# An antibody Fv against a DUF1659 domain-containing protein

A methionine, with its long, flexible, sulfur-bearing side chain, stood out from a helix of the DUF1659 domain-containing protein of Weissella muntiaci. It belonged to a site made of helical surface and neighbouring loops, against which an antibody Fv was varied. All structures and binding outcomes described here were computed, and none was measured.

Target sequence: MKIKLTQKQFDVIEAAKKTKVQKTLKNGKHEYVDATQLEAQRALAKFYINNRFGSEILLSEVMAVYEGRAVAEIMEEG

Starting Fv: VH: QVQLVQSGAEVKKPGASVKVSCKASGYTDTDYDIHWVRQAPGQGLEWIGKIAFGSGKTHFNQKFEDRATLTVDRSTSTVYMELSSLRSEDTAVYYCAKLLENGSDYWGQGTTVTVSS VL: DIQMTQSPSSLSASVGDRVTITCRTSGNVGVFLAWYQQKPGKAPKLLIYNAEDLADAVPSRFSGSGSGTDYTLTISSLQPEDFATYYCQHFHHIPETFGGGTKVEIK

The two are predicted to dock like this:
Amino acid sequence: MKIKLTQKQFDVIEAAKKTKVQKTLKNGKHEYVDATQLEAQRALAKFYINNRFGSEILLSEVMAVYEGRAVAEIMEEG
Amino acid sequence: QVQLVQSGAEVKKPGASVKVSCKASGYTDTDYDIHWVRQAPGQGLEWIGKIAFGSGKTHFNQKFEDRATLTVDRSTSTVYMELSSLRSEDTAVYYCAKLLENGSDYWGQGTTVTVSS
Amino acid sequence: DIQMTQSPSSLSASVGDRVTITCRTSGNVGVFLAWYQQKPGKAPKLLIYNAEDLADAVPSRFSGSGSGTDYTLTISSLQPEDFATYYCQHFHHIPETFGGGTKVEIK
């Protein structure tokens, strides 16, 4: 399945894959680690809610590309 | 302030069509969706579909896909929902809404559509 | 289509009680679930989005939890103004279906 995205829309999805979260270790110190799948989904939902994907793209399409179930086809921005 | 104002109540006979308007104000961009949701008397909420204000692209609940039409008039910032081949079970309050904008939602006041013989 | 099963369908509780409402989905909707409050004669109002995030201007006594297929709305100390019907909704994919609702009655 191919989903047509602009470069900006694709970059938002790729940024979500690189999401880091602060985690408190047992020794009380903090580090930034890669997000779990659930934490990354929350980041994508916030990007979607804030119109970072535009109103024409479904959240299910964003998730399909993020999860590798669909291939992004990059389009020129209008 | 963001506001959605809907057209007034409608009384229709079975087999007719109804067209409900939803005028948006207080928005400065065109990159948002308007959702349509209905609620029959004493019942829960039912999602009808949505329209992208900027492009006019639509998505529907398949239950309504053959009878519902969503359109947008960008010059008046108004979205329309038309439902054809009305039946008594289409009696409901119809809402337009902008959902989930930065942790907020905005709803129209609702339009009562009554379908009776 | 995702079926959204809320329980209970109604409940009665006293001011100050902790109230818990559940929503079960027939398929995985991840974190893409919202909770709404609706009072008679009014449009719904968003309470919780992304399963756990509190909507703007919503009191902190409301909280959400869950992911996948099992979700919970909790009111930690019920107030008189919380008399309403509560709906879950997923926004994972089309159609964005609602649960059947839970009516909360005070007393």

Numbering ran sequentially along each chain. Initially, the light chain lay over the target's helices, including the methionine, M63, while the heavy chain mainly faced the loop around target S55. Each design carried one mutation and was compared with the reference, the best design up to that point.

## The helical patch and its polar surroundings

Light H92L, in CDR-L3, likely gave a better binder than the reference, by prediction. The histidine had offered only a backbone-to-backbone hydrogen bond with target S60. Leucine kept that bond and also packed against target L59, S60 and M63. A nonpolar side chain probably suited this largely hydrophobic patch better than a polar imidazole. The mutation was carried forward.

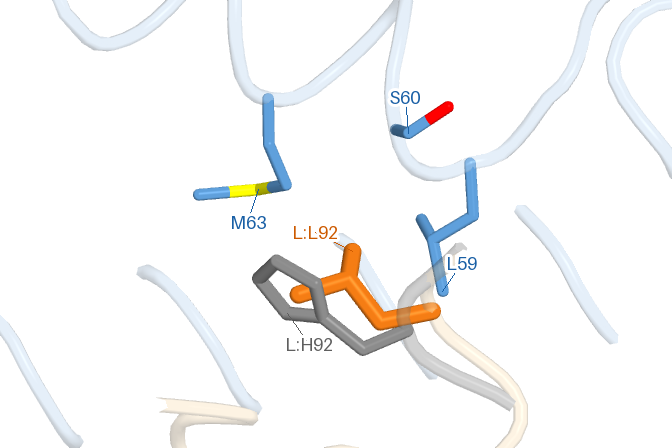
Light H92L beside target L59, S60 and M63, with the old side chain in gray, the new one in orange and target residues in blue. The close-ups each come from a single predicted structure, whose polar contacts are dashed; the text counts only contacts that most of the models share.

Heavy D31Y, in CDR-H1, left predicted binding essentially where it was. The aspartate had hydrogen-bonded to target S55, rested against G54 and reached R52 through its backbone. Tyrosine only lay against target R52, while neighbouring heavy D33 picked up contacts with S55. The gains and losses may have cancelled, and the reference was retained.

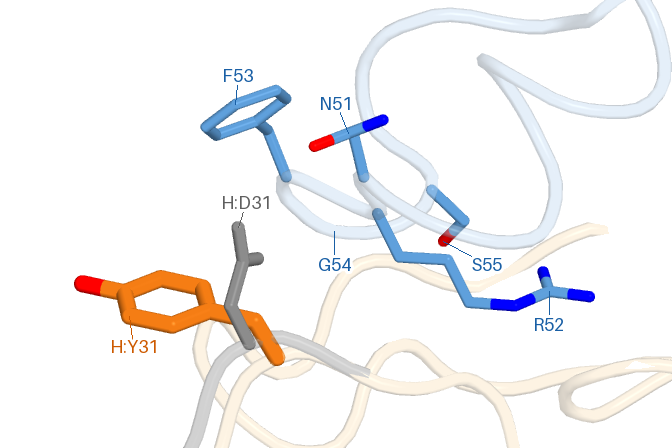
Heavy D31Y with the target loop from N51 to S55.

Versus the reference, heavy D31Q was predicted to bind equally well. Glutamine gave up the aspartate's contacts and made just a backbone hydrogen bond to target N51. Elsewhere, light D53 lost its salt bridge with target K46. With two quite different replacements tolerated, heavy position 31 appeared undemanding, and the aspartate stayed.

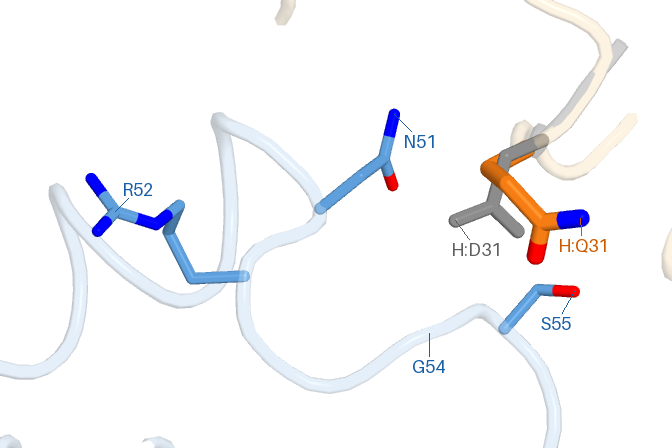
Heavy D31Q with target N51, R52, G54 and S55.

In terms of predicted binding, light D53E, in CDR-L2, was neither a gain nor a loss. Glutamate formed the same salt bridge with target K46 as aspartate had. A lysine is long and mobile, and could presumably meet a carboxylate at either distance. The mutation was not adopted.

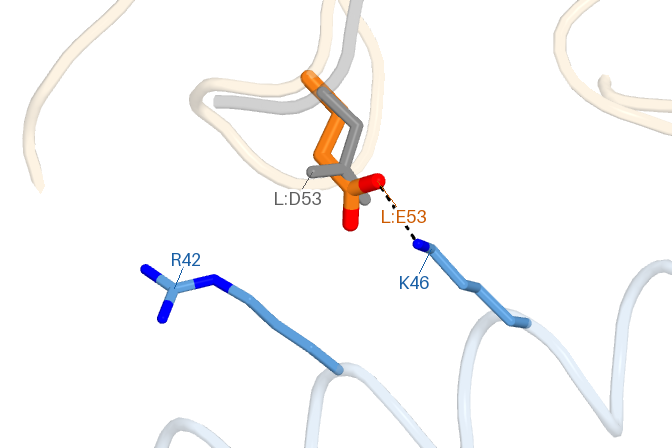
Light D53E near target R42 and K46.

Light L92Y was modelled as likely on par with the reference. Like leucine, tyrosine packed on target L59, S60 and M63 and preserved the backbone pairing with S60. Additional hydrogen bonds, including heavy D33 to target S55 and heavy E101 to target N51, brought no evident benefit. The patch seemed to accept either aliphatic or aromatic bulk, and leucine was kept.

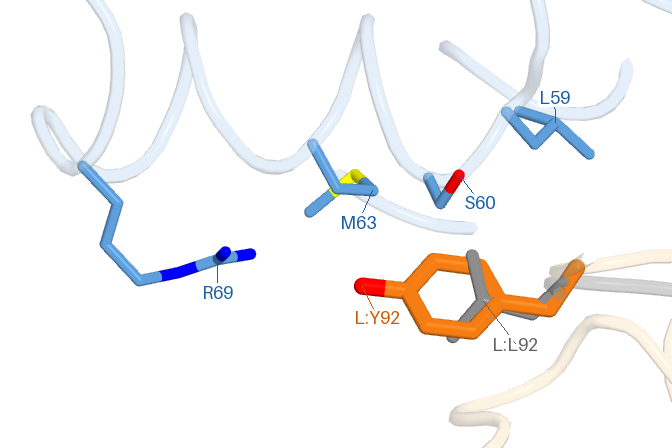
Light L92Y with target L59, S60, M63 and R69.

Heavy N102S, in CDR-H3, moved predicted binding in neither direction. The asparagine had only grazed target I49 and N50, whereas serine hydrogen-bonded to N50. Such a bond can merely replace one to water, which may explain its lack of effect. The reference was unchanged.

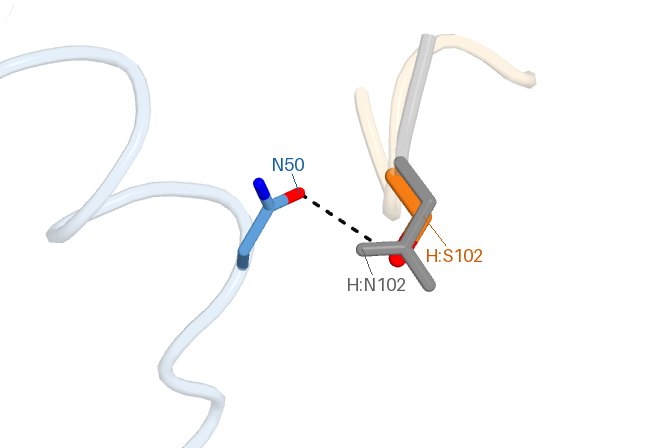
Heavy N102S beside target N50.

## The light-chain loops along the helices

Versus the reference, light G30Y, in CDR-L1, was predicted to bind far better. Glycine, having no side chain, had scarcely reached target Q41. Tyrosine packed against target Q41, M63 and E67 and hydrogen-bonded to E67 and R69. Its ring apparently covered unused surface while its hydroxyl met the charged residues beyond.

The surrounding contacts shifted too. Light V31 and F32 drew away from target Q41, light N50 packed on target A45 and hydrogen-bonded to its backbone, and heavy N102 paired backbone to backbone with target I49. This design became the reference.

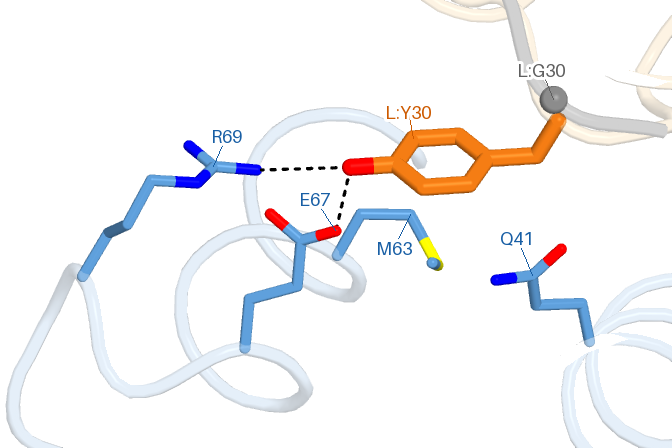
Light G30Y with target Q41, M63, E67 and R69.

In terms of predicted binding, light D53G was a step backward. Glycine made no lasting contact with the target, so the salt bridge to target K46 disappeared. The hydrogen bonds from light N50 to target A45 and from heavy N102 to target I49 went as well. Since glutamate had been tolerated, the missing charge was a plausible cause, although that bridge had lapsed harmlessly in the heavy D31Q design and glycine may also have loosened the loop. Aspartate was retained.

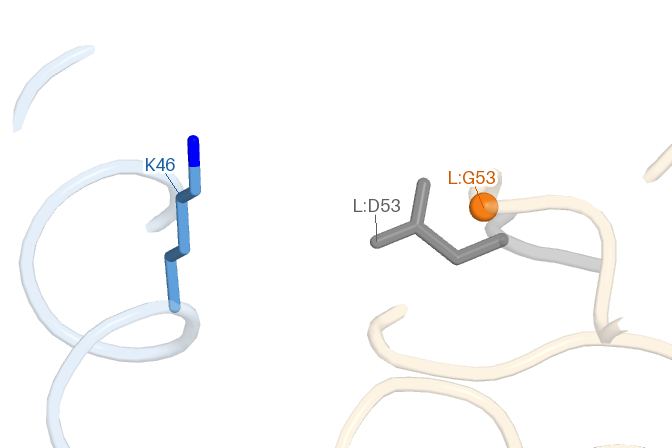
Light D53G beside target K46.

Light Y30T likely made a far poorer binder than the reference, according to the prediction. Threonine only brushed target L38 and Q41, giving up the packing on M63 and E67 and the hydrogen bonds to E67 and R69. The accompanying bonds to target A45 and I49 also vanished. Taken with the glycine result, this suggested that the position needed reach and surface area, which a hydroxyl on a short side chain could not supply. Tyrosine remained.

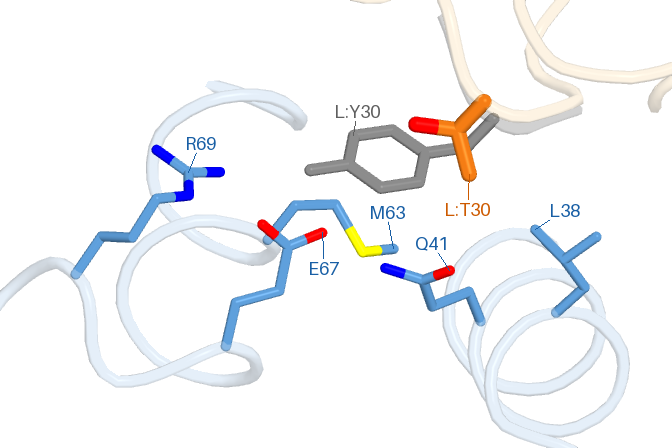
Light Y30T with target L38, Q41, M63, E67 and R69.

Light N50Y, in CDR-L2, pushed predicted binding sharply downward. The asparagine had sat against target A45 and hydrogen-bonded to its backbone. Tyrosine spread across target R42, A45, K46 and I49 but lost that bond, while light Y49 and heavy N102 both lost their hold on target I49. The ring was probably too large for a spot so close to the helix and disturbed its neighbours. The mutation was discarded.

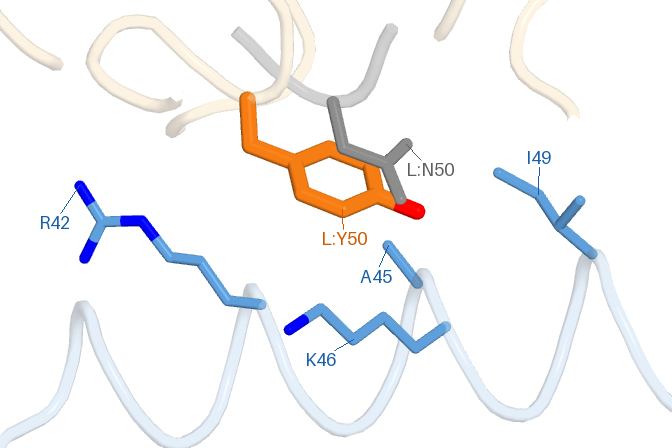
Light N50Y with target R42, A45, K46 and I49.

Versus the reference, light L92P was expected to bind far worse. Proline still touched target L59 and S60 and kept the backbone bond with S60, but it no longer reached M63. Light F91 also lost contact with target Y48, and new salt bridges from heavy D29 and E101 to target R52 did not make up the difference. Leucine and tyrosine had both covered the methionine, whereas histidine and proline had not, which pointed to that contact as important. Proline may also have constrained the loop, and leucine stayed in place.

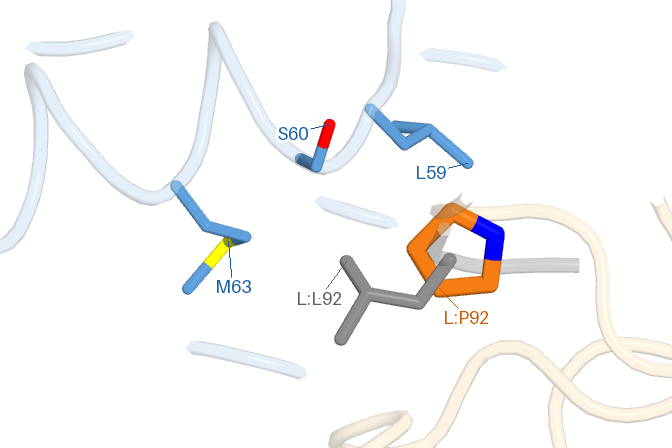
Light L92P with target L59, S60 and M63.

In terms of predicted binding, light F32M, in CDR-L1, was a large step backward. Methionine touched the same target residues as phenylalanine, namely A45, L59 and M63, so the local contacts did not explain the drop. The bonds from light N50 to target A45 and heavy N102 to target I49 were again absent. A flat, rigid ring may have filled this space and braced the interface better than a flexible chain. Phenylalanine was kept.

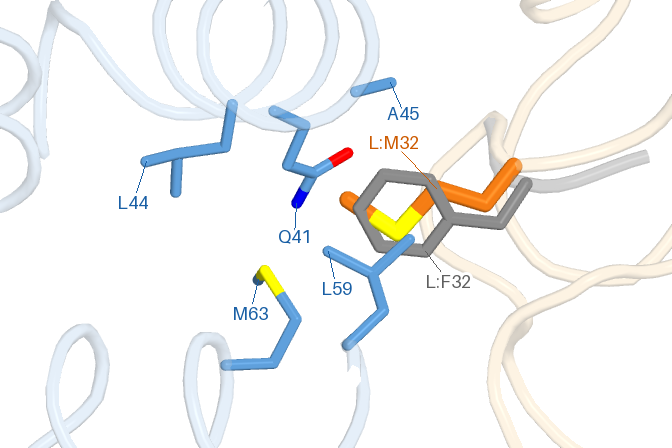
Light F32M with target Q41, L44, A45, L59 and M63.

Light F91I, in CDR-L3, was computed to be a likely poorer binder than the reference. Phenylalanine had spanned target Y48, I49 and L59, but isoleucine reached only L59. Several heavy-chain polar contacts were exchanged as well. The shorter, branched side chain was hydrophobic but probably too small to bridge the two helices, and it was not carried forward.

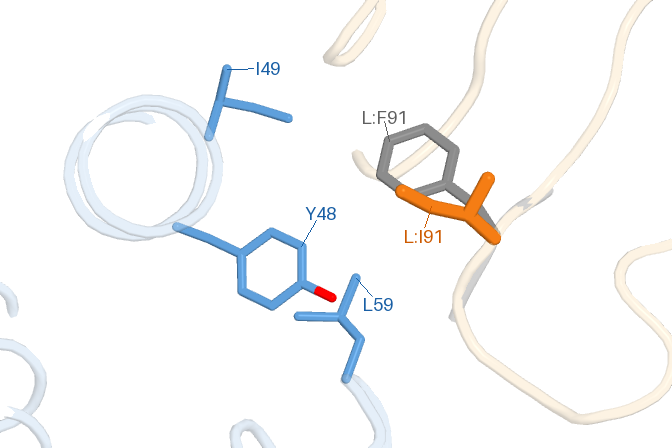
Light F91I with target Y48, I49 and L59.

## The serine loop and the edges of the site

Heavy D33N, in CDR-H1, pushed predicted binding upward. The aspartate had made only glancing contact with target S55, whereas asparagine hydrogen-bonded to its backbone. An amide can donate as well as accept hydrogen bonds, and removing a negative charge near target E56 may also have helped. Aspartate had made a similar bond in some earlier designs, so the bond alone was an uncertain explanation. This design became the reference.

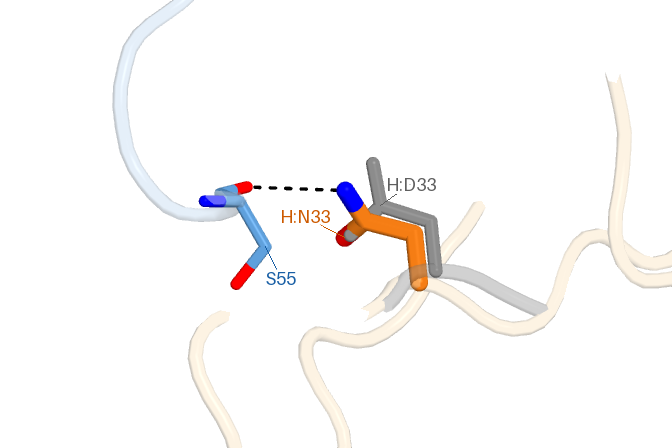
Heavy D33N beside target S55.

Versus this reference, heavy N102S was again predicted to bind equally well. Serine preserved the backbone-to-backbone bond with target I49 and added a hydrogen bond to N50. The shared bond did not involve the side chain, which probably made the two small polar residues interchangeable. Asparagine was retained.

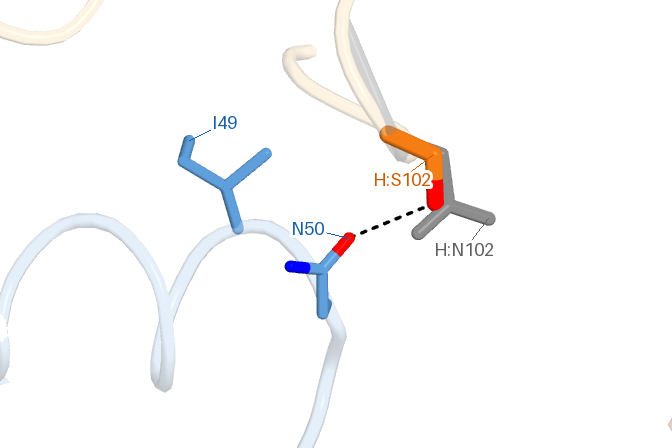
Heavy N102S with target I49 and N50.

In terms of predicted binding, light E52R, in CDR-L2, was neither an advance nor a setback. Glutamate had packed against target R42 and formed a salt bridge with it. Arginine kept the packing but placed like charges close together. Water may have screened the pair, and arginines can stack despite their charge, so the original bridge apparently contributed little. The mutation was not adopted.

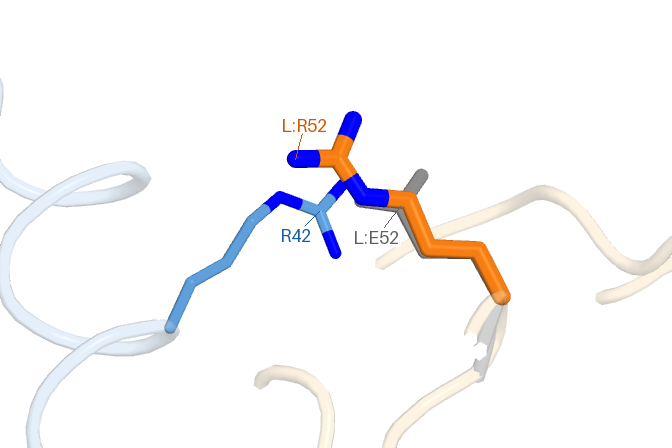
Light E52R beside target R42.

## The resulting Fv

The best design carried light H92L, light G30Y and heavy D33N. It was predicted to bind far better than the starting Fv, and its interface was modelled with confidence. In that model, light Y30 kept its hydrogen bond to target E67, though the one to R69 was not seen.

Final Fv: VH: QVQLVQSGAEVKKPGASVKVSCKASGYTDTDYNIHWVRQAPGQGLEWIGKIAFGSGKTHFNQKFEDRATLTVDRSTSTVYMELSSLRSEDTAVYYCAKLLENGSDYWGQGTTVTVSS VL: DIQMTQSPSSLSASVGDRVTITCRTSGNVYVFLAWYQQKPGKAPKLLIYNAEDLADAVPSRFSGSGSGTDYTLTISSLQPEDFATYYCQHFLHIPETFGGGTKVEIK

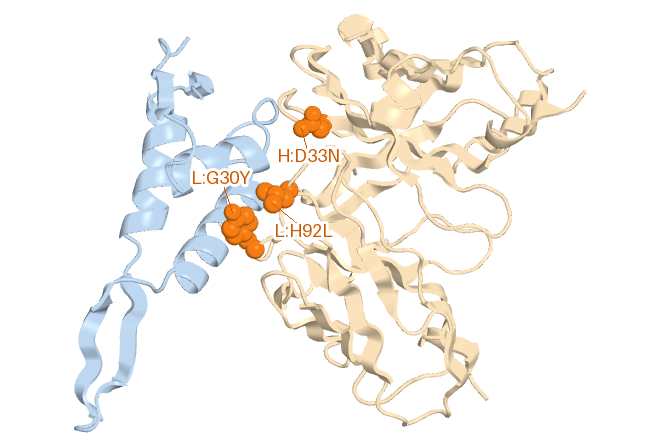
The whole final complex, with the target in pale blue, the binder in pale orange and side chains that differ from the start as orange spheres.

## What this target wants from a binder

The predictions favored thorough coverage of the helical surface around target L59 and M63, chiefly by the light chain. They called for tyrosine at light 30 to reach target Q41, M63 and E67, phenylalanine at light 32 over target A45, L59 and M63, and phenylalanine at light 91 across target Y48, I49 and L59. Light 92 did best with leucine or tyrosine, both of which reached the methionine.

Around this core, the predictions favored a compact asparagine at light 50 against target A45, either acidic residue at light 53 facing target K46, and a neutral amide at heavy 33 beside target S55. Heavy 31, heavy 102 and light 52 tolerated the replacements tried, and extra peripheral hydrogen bonds or salt bridges were no reliable sign of improvement.

The changes to avoid, on these predictions, were small residues at light 30, replacing the rings at light 32 or 91 with methionine or isoleucine respectively, proline at light 92, glycine at light 53 and a bulky ring at light 50.